# Mutating a minibinder against Tsi6

The target was the immune protein Tsi6 from Pseudomonas aeruginosa.

Target sequence: MTPIEYIDRALALVVDRLARYPGYEVLLSAEKQLQYIRSVLLDRSLDRSALHRLTLGSIAVKEFDETDPELSRALKDAYYVGIRTGRGLKVDLP

Starting binder sequence: SLSPKEEIKQLQRNKKEAEENKVPKSAVRHSARQAGKLAERTKDPKIKRKAEKVYKELKEILKKLQ

Backbone model:
Amino acid sequence: MTPIEYIDRALALVVDRLARYPGYEVLLSAEKQLQYIRSVLLDRSLDRSALHRLTLGSIAVKEFDETDPELSRALKDAYYVGIRTGRGLKVDLP
Amino acid sequence: SLSPKEEIKQLQRNKKEAEENKVPKSAVRHSARQAGKLAERTKDPKIKRKAEKVYKELKEILKKLQ
């Protein structure tokens, strides 16, 4: 899967869960972070400094490992994309 | 956004997921808070009673999680 495909899979799950839990702050934070990673993948001129402050991995472990393994895995994969992007690794864009 | 009628139906579904241990404690707490807010703000007495019932049920689930 490409980097943006990992982000979009996680966003689809977060958006689905937010439709059922409107205003749930943990998921709103995850959505904002995923949208940020996505924007940086598509526009290299954006400020990338917040990629070093992503909490998607801790959200996945602390909130979802036991109750929502599919969401937890998607958030961990997206977190890994965000970390690699912040380290300046090349990212394939569609 | 959801109408009060749709909101109470969603909160009832959220309660079912909480009973099935499909959501973390923080999501159960969030749903309880939303049920309480709906109960306070709605002008429909049927929706108010339903929201109060869901609030109480979610609070009971929260007690069992800790």

Every structure and outcome described here was predicted by computation, and none was measured.

1. p.Ile8Leu, p.Lys22Pro, p.Ala27Leu and p.Arg33Glu vs. the template (the best binder so far, initially the starting one): predicted to be far weaker. Leu27 lay against target Tyr21 and Tyr24, as alanine had, but lost its backbone hydrogen bond to Tyr24. Glu33 brought a like charge near target Glu25, while binder Gln10, Asn14 and Glu17 each lost an interaction with target Arg20. Any of these could have contributed.

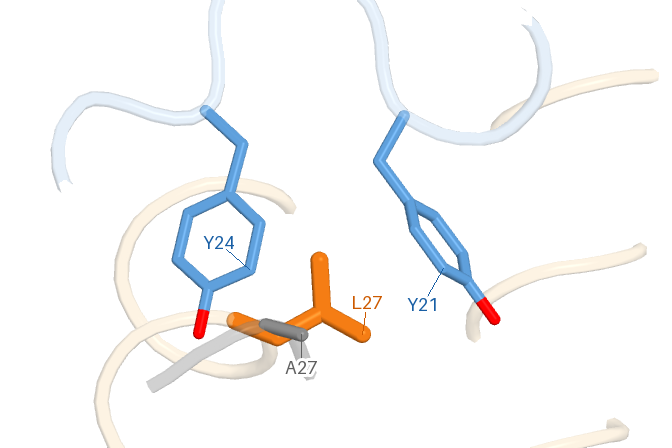
p.Ala27Leu beside target Tyr21 and Tyr24, with the old side chain gray, the new one orange and target residues blue. Only one of the repeated predictions is pictured each time, with dashes for its possible hydrogen bonds; the text goes by what most predictions agree on, which may be fewer bonds.

2. By the model's reckoning, the p.Ile8Leu variant bound about as well as the template. Neither side chain at this helix 1 position made lasting contact with Tsi6, and the mutation was not kept.

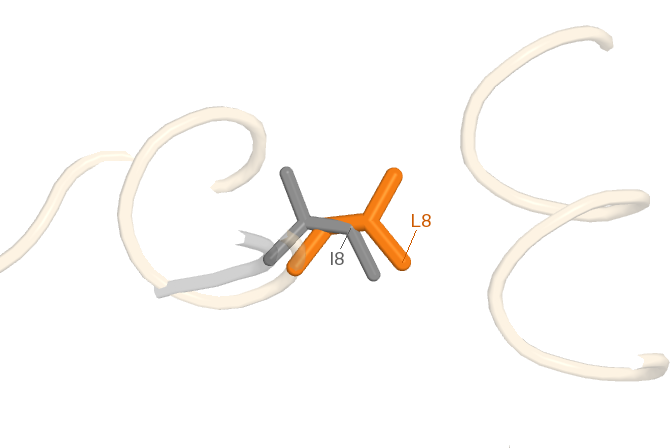
p.Ile8Leu, with no target residue near enough to draw.

3. Binding-wise, the p.Leu2Phe variant was predicted to be essentially unchanged. The ring, in the N-terminal loop, reached target Pro22 where leucine had no stable contact, but this apparently added little, and Leu2 stayed.

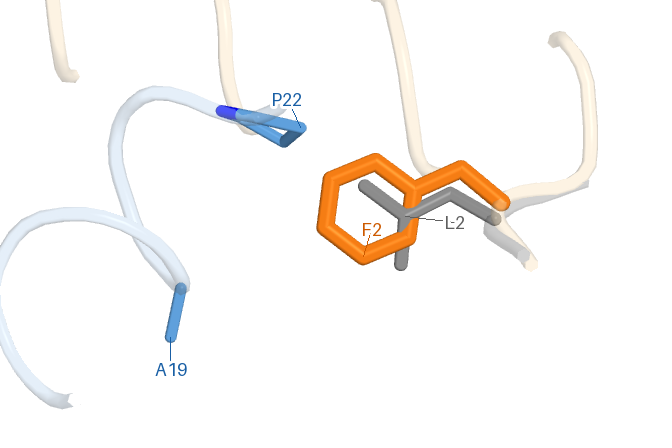
p.Leu2Phe beside target Ala19 and Pro22.

4. Predicted binding strength for the p.Asn14Asp, p.Lys22Leu, p.Ser31Phe and p.Arg33Lys variant was far below the template's. No reliable complex emerged. Asn14 had hydrogen-bonded to the backbone of target Arg20, and aspartate's side chain cannot donate such a bond, a possible but untested cause.

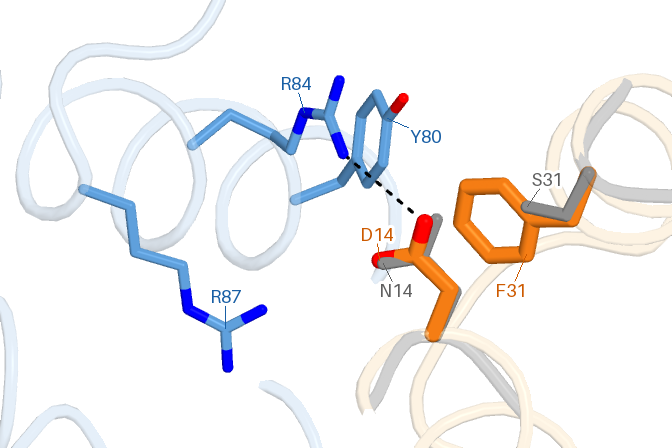
p.Asn14Asp and p.Ser31Phe with target Tyr80, Arg84 and Arg87, the old binder overlaid on the new pose.

5. p.Gln10Leu and its predicted consequence for complex formation: a gain. In helix 1, glutamine had rested on target Arg20 and hydrogen-bonded to its backbone. Leucine gave up that bond but covered both target Arg20 and Pro22, whose hydrocarbon portions probably suit a nonpolar partner. This variant became the template.

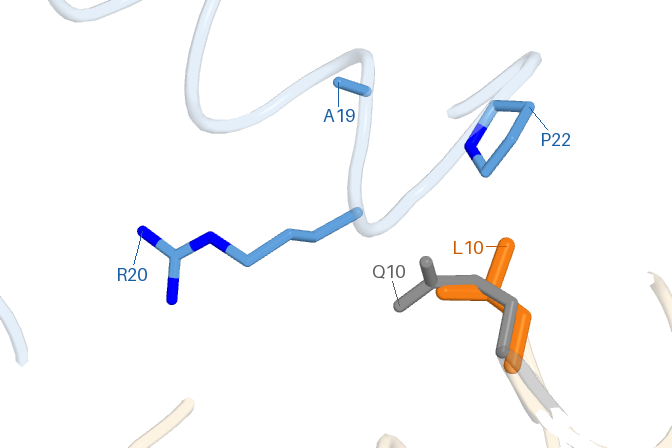
p.Gln10Leu beside target Ala19, Arg20 and Pro22.

6. p.Lys22Pro, p.Ala27Leu, p.Gln34Ala and p.Val54Ala vs. the template: weaker, as modelled. Leu27 preserved alanine's contacts, but binder Leu10 and Glu17 let go of target Arg20, and binder Arg13 approached that like charge. Glu17 also lost its hydrogen bond to target Tyr21, suggesting that helix 1 sat less well.

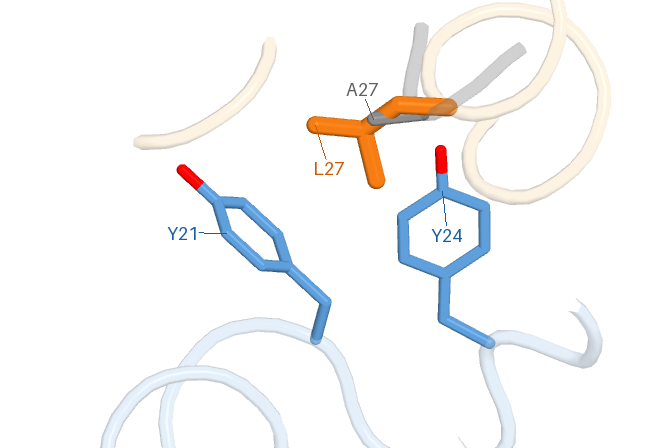
p.Ala27Leu beside target Tyr21 and Tyr24.

7. By the model's reckoning, the p.Ala18Phe, p.Lys22Pro, p.Ala27Leu and p.Lys46Glu variant was a stronger binder than the template. Phe18 in helix 1 reached target Tyr21, which alanine had not, while Leu27 in helix 2 met target Tyr21 and Tyr24. Binder Pro24 gained contact with target Thr67, although Glu17 lost its salt bridge to target Arg20. Pro22 and Leu27 had also appeared in variants 1 and 6, and Glu46 made no lasting contact, so Phe18 is a plausible but unproven contributor. All four mutations were carried forward.

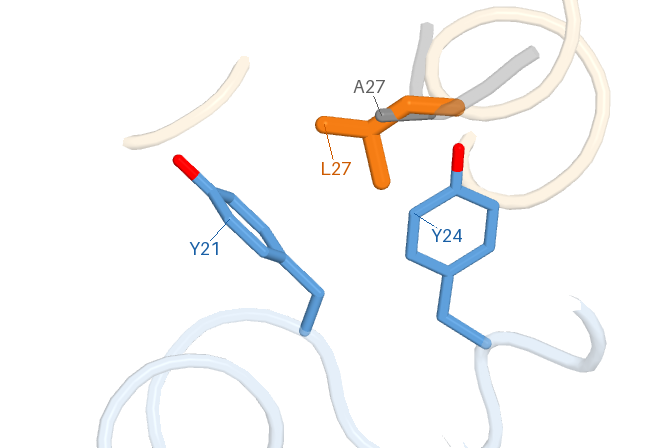
p.Ala27Leu with target Tyr21 and Tyr24.

8. Binding-wise, the p.Lys15Ala, p.Arg41Lys, p.Thr42Val and p.Leu58Phe variant was predicted to be slightly improved. None of these positions consistently touched Tsi6 before or after, so the contacts offer no explanation. It became the template.

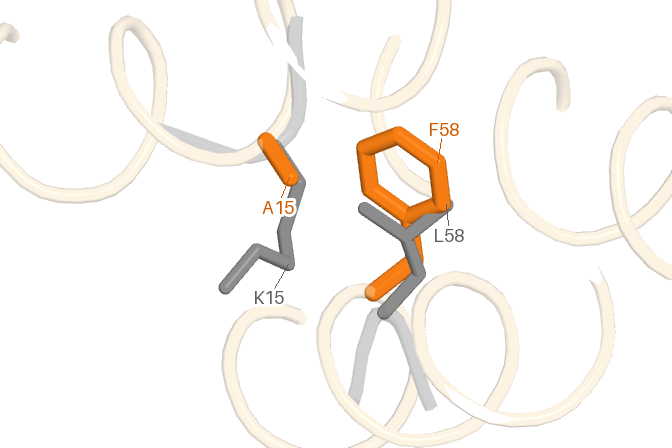
p.Lys15Ala and p.Leu58Phe, with no target residue near enough to draw.

9. Computed binding strength for the p.Asn14Phe variant was far lower than for the template. Phenylalanine still touched target Tyr21 but could not reproduce asparagine's hydrogen bond to the target Arg20 backbone. Binder Phe18 also came off target Tyr21, and Leu10 off target Pro22, as though the added bulk displaced its neighbors.

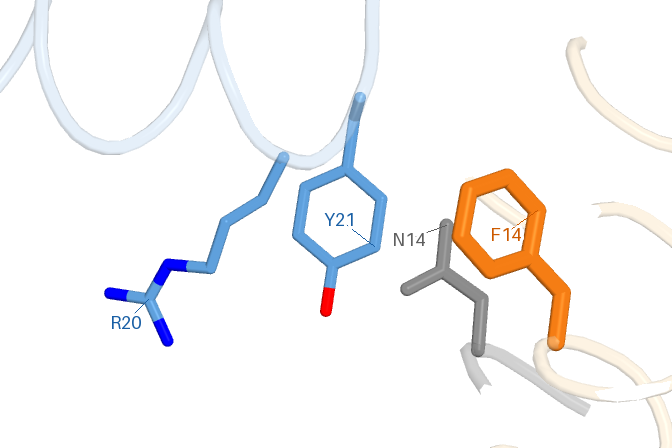
p.Asn14Phe beside target Arg20 and Tyr21.

10. p.Leu10Met and its predicted effect on complex formation: a loss. Methionine retained contact with target Pro22 but not Arg20, and a new hydrogen bond from binder Gln34 to that proline's backbone did not compensate. Branched leucine may span the two residues better.

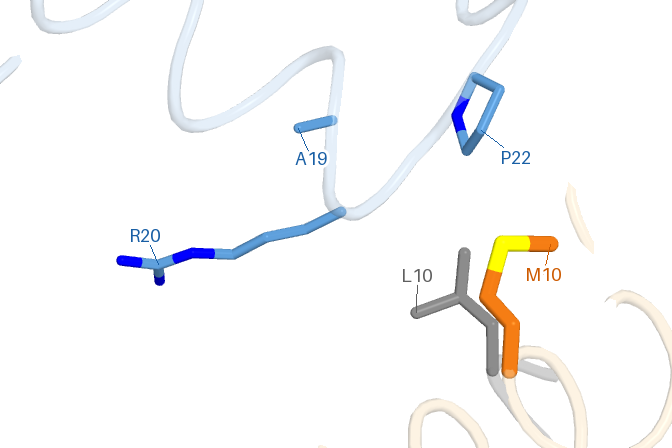
p.Leu10Met beside target Ala19, Arg20 and Pro22.

11. p.Leu10Thr, p.Leu27Ala, p.His30Tyr and p.Gln66Ser vs. the template: expected to be far weaker. The binder could not be placed with confidence. Two interface leucines had been shortened, and His30, which hydrogen-bonded to the backbone of target Pro22 and Tyr24, had been replaced, so the blame cannot be apportioned.

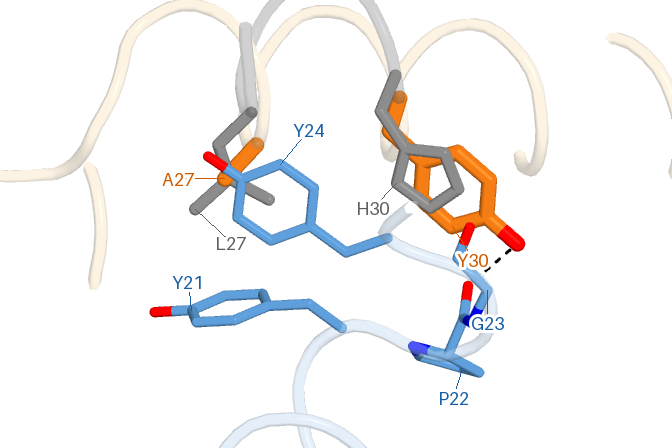
p.His30Tyr and p.Leu27Ala with target Tyr21, Pro22, Gly23 and Tyr24.

12. By the model's reckoning, the p.Leu27Ile variant was a far weaker binder than the template. Isoleucine still met target Tyr21 and Tyr24, but binder Glu17 lost its hydrogen bond to the former, and His30 its bond to the latter's backbone. Branching closer to the helix may have disturbed this polar network.

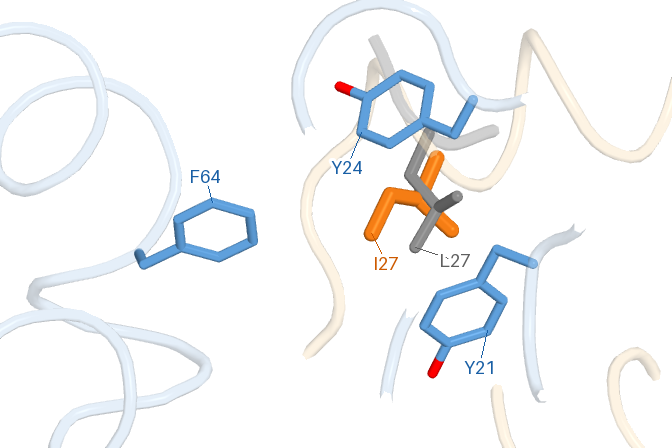
p.Leu27Ile beside target Tyr21, Tyr24 and Phe64.

13. Binding-wise, the p.Leu2Val, p.Asn14Val, p.Val23His and p.Ser26Val variant was predicted to be severely impaired. Its position on Tsi6 was uncertain. Valine side chains cannot replace the hydrogen bonds from Asn14 to target Arg20, or from Ser26 to target Tyr24 and Glu63, which may explain the loss.

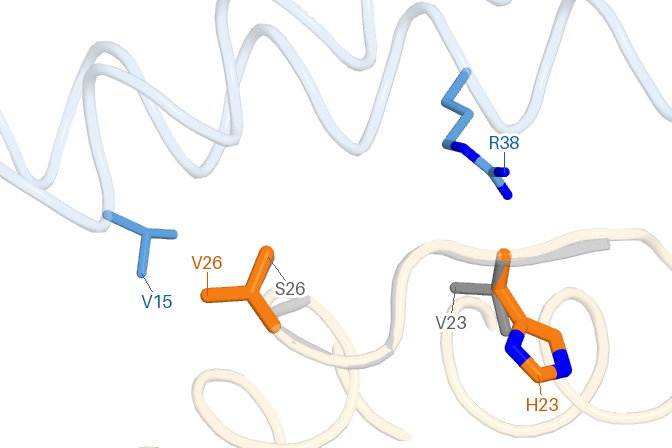
p.Ser26Val and p.Val23His with target Val15 and Arg38, the old binder overlaid on the new pose.

14. Modelled binding strength for the p.Leu27Ala variant was far below the template's. Without leucine against target Tyr21 and Tyr24, no convincing complex formed. Alanine had served in the starting binder, so the need for leucine probably depended on the other mutations acquired since.

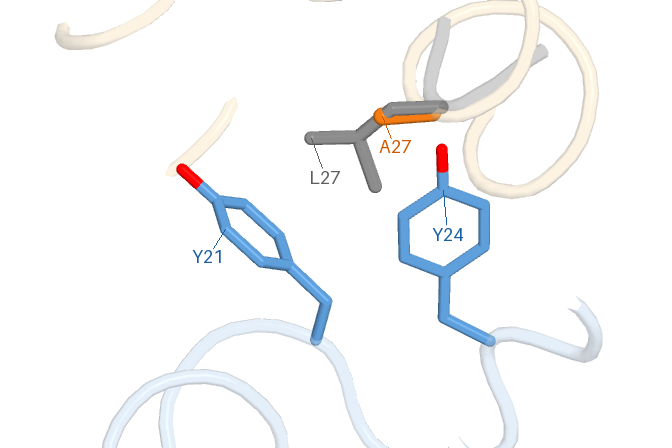
p.Leu27Ala with target Tyr21 and Tyr24.

15. p.Leu10Gln, p.Asn14Phe, p.His30Tyr and p.Val42Thr, and their predicted consequence for complex formation: a large loss. Gln10 only grazed target Arg20, Phe14 lacked the bond to its backbone, and binder Glu17 and Phe18 lost their hold on target Tyr21. Tyr30 bonded to the target backbone at Gly23 instead of Pro22 and Tyr24. Glu17 regained its salt bridge to target Arg20, evidently without offsetting these changes.

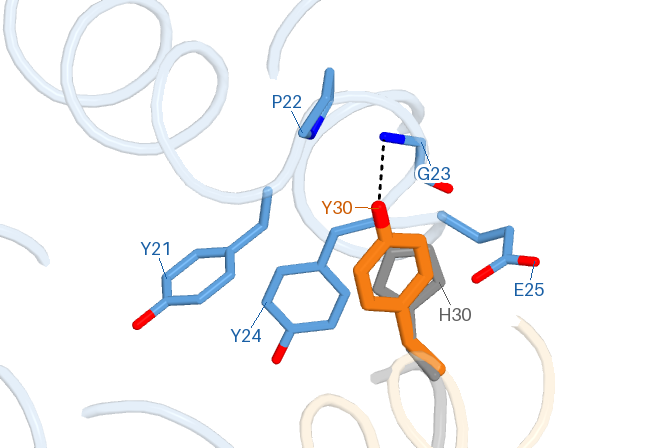
p.His30Tyr beside target Tyr21, Pro22, Gly23, Tyr24 and Glu25.

16. p.Pro24Leu vs. the template: far weaker in the prediction. This loop proline had nestled against target Phe64 and Thr67, whereas leucine lay on target Glu63. Binder His30 also lost its bond to the target Tyr24 backbone. Proline's compact, rigid ring may help position both the loop and helix 2.

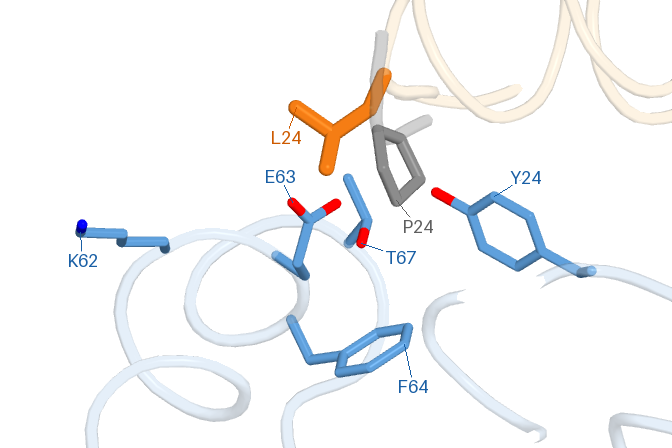
p.Pro24Leu beside target Tyr24, Lys62, Glu63, Phe64 and Thr67.

17. By the model's reckoning, the p.Glu17Val variant bound far more weakly than the template. Glutamate had hydrogen-bonded from helix 1 to target Tyr21, while short, nonpolar valine found no lasting partner. Binder Pro24 also left target Phe64, and His30 lost its bond to target Tyr24, suggesting that Glu17 helped align the wider interface.

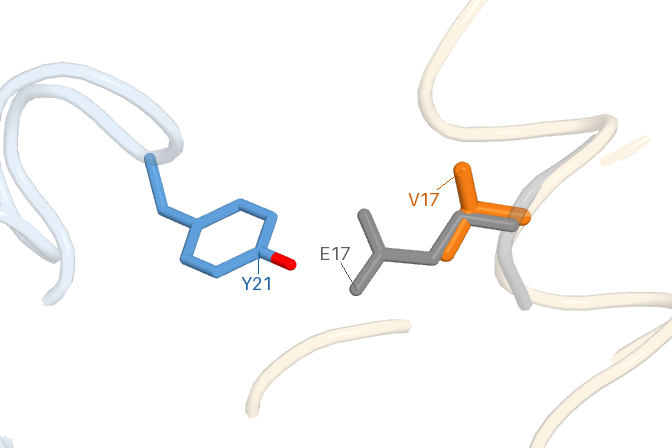
p.Glu17Val with target Tyr21.

18. Binding-wise, the p.Leu10Gln, p.Pro22Lys, p.Leu27Ala and p.Val54Ala variant was computed to be greatly impaired. No dependable arrangement on Tsi6 was found. Both interface leucines were gone, and variant 14 suggests that removing Leu27 could have sufficed.

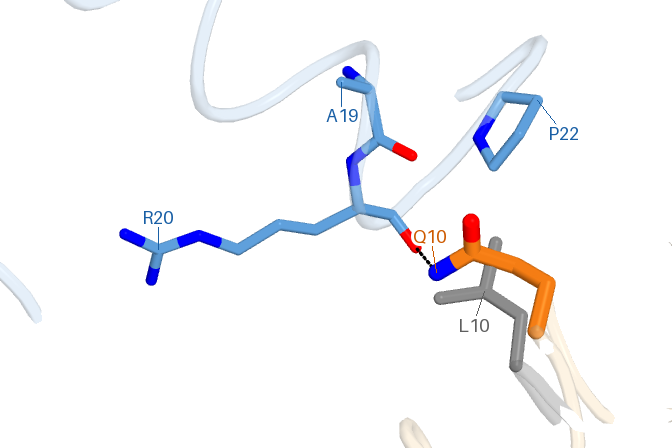
p.Leu10Gln with target Ala19, Arg20 and Pro22.

19. Predicted binding strength for the p.Pro22Lys, p.Val42Thr, p.Val54Ala and p.Leu65Met variant was roughly level with the template's. Lys22 only brushed target Glu66 and Thr67, where proline had rested on Thr67, and the other mutated positions stayed clear of the interface. Binder Pro22 thus appeared dispensable here, and the template was retained.

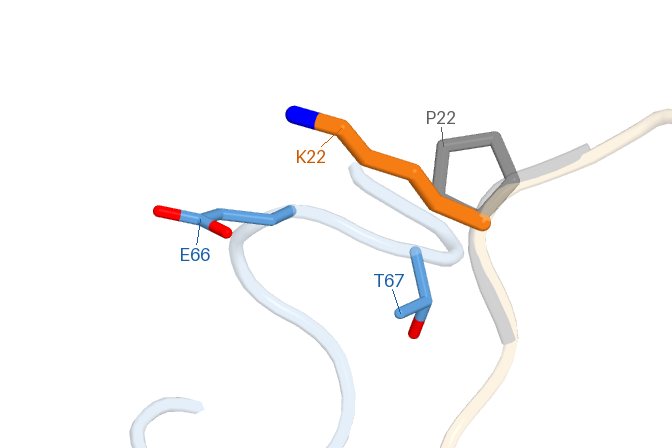
p.Pro22Lys beside target Glu66 and Thr67.

The best design overall was variant 8, which carried p.Gln10Leu, p.Lys15Ala, p.Ala18Phe, p.Lys22Pro, p.Ala27Leu, p.Arg41Lys, p.Thr42Val, p.Lys46Glu and p.Leu58Phe. It was predicted to bind far better than the starting binder, through a confidently modelled interface.

Final binder sequence: SLSPKEEIKLLQRNAKEFEENPVPKSLVRHSARQAGKLAEKVKDPEIKRKAEKVYKEFKEILKKLQ

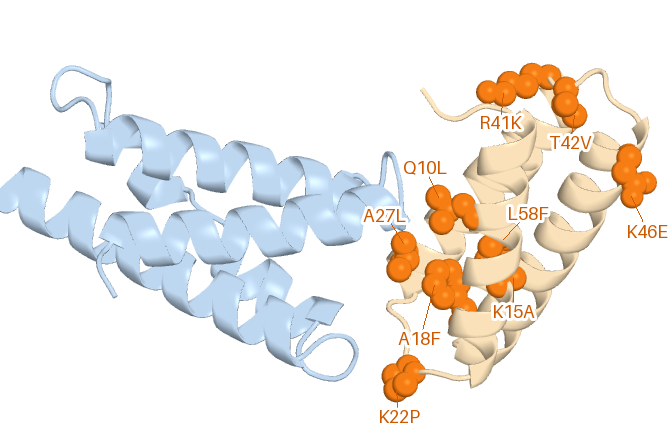
The final complex, with Tsi6 pale blue, the binder pale orange and side chains that differ from the start as orange spheres.

The predictions favor a binder that surrounds the Tsi6 segment from Arg20 to Tyr24 with closely fitted nonpolar side chains. Binder Leu10 spanned target Arg20 and Pro22, Leu27 covered target Tyr21 and Tyr24, and Phe18 added a ring against Tyr21, though it was never tested alone. Binder Pro24 held a neighboring patch at target Phe64 and Thr67.

They also favor keeping hydrogen-bonding side chains: Asn14 for the target Arg20 backbone and Glu17 for target Tyr21. Ser26, bonded to target Tyr24 and Glu63, and His30, bonded to the target loop backbone, probably matter too, but were only changed alongside other residues. The salt bridge to target Arg20 appeared optional.

The predictions argue against nonpolar replacements at binder positions 14 and 17, leucine at 24, and shortening Leu27 in the final design. Even methionine at 10 or isoleucine at 27 lowered predicted binding, suggesting that this surface selects for side-chain shape as well as hydrophobicity.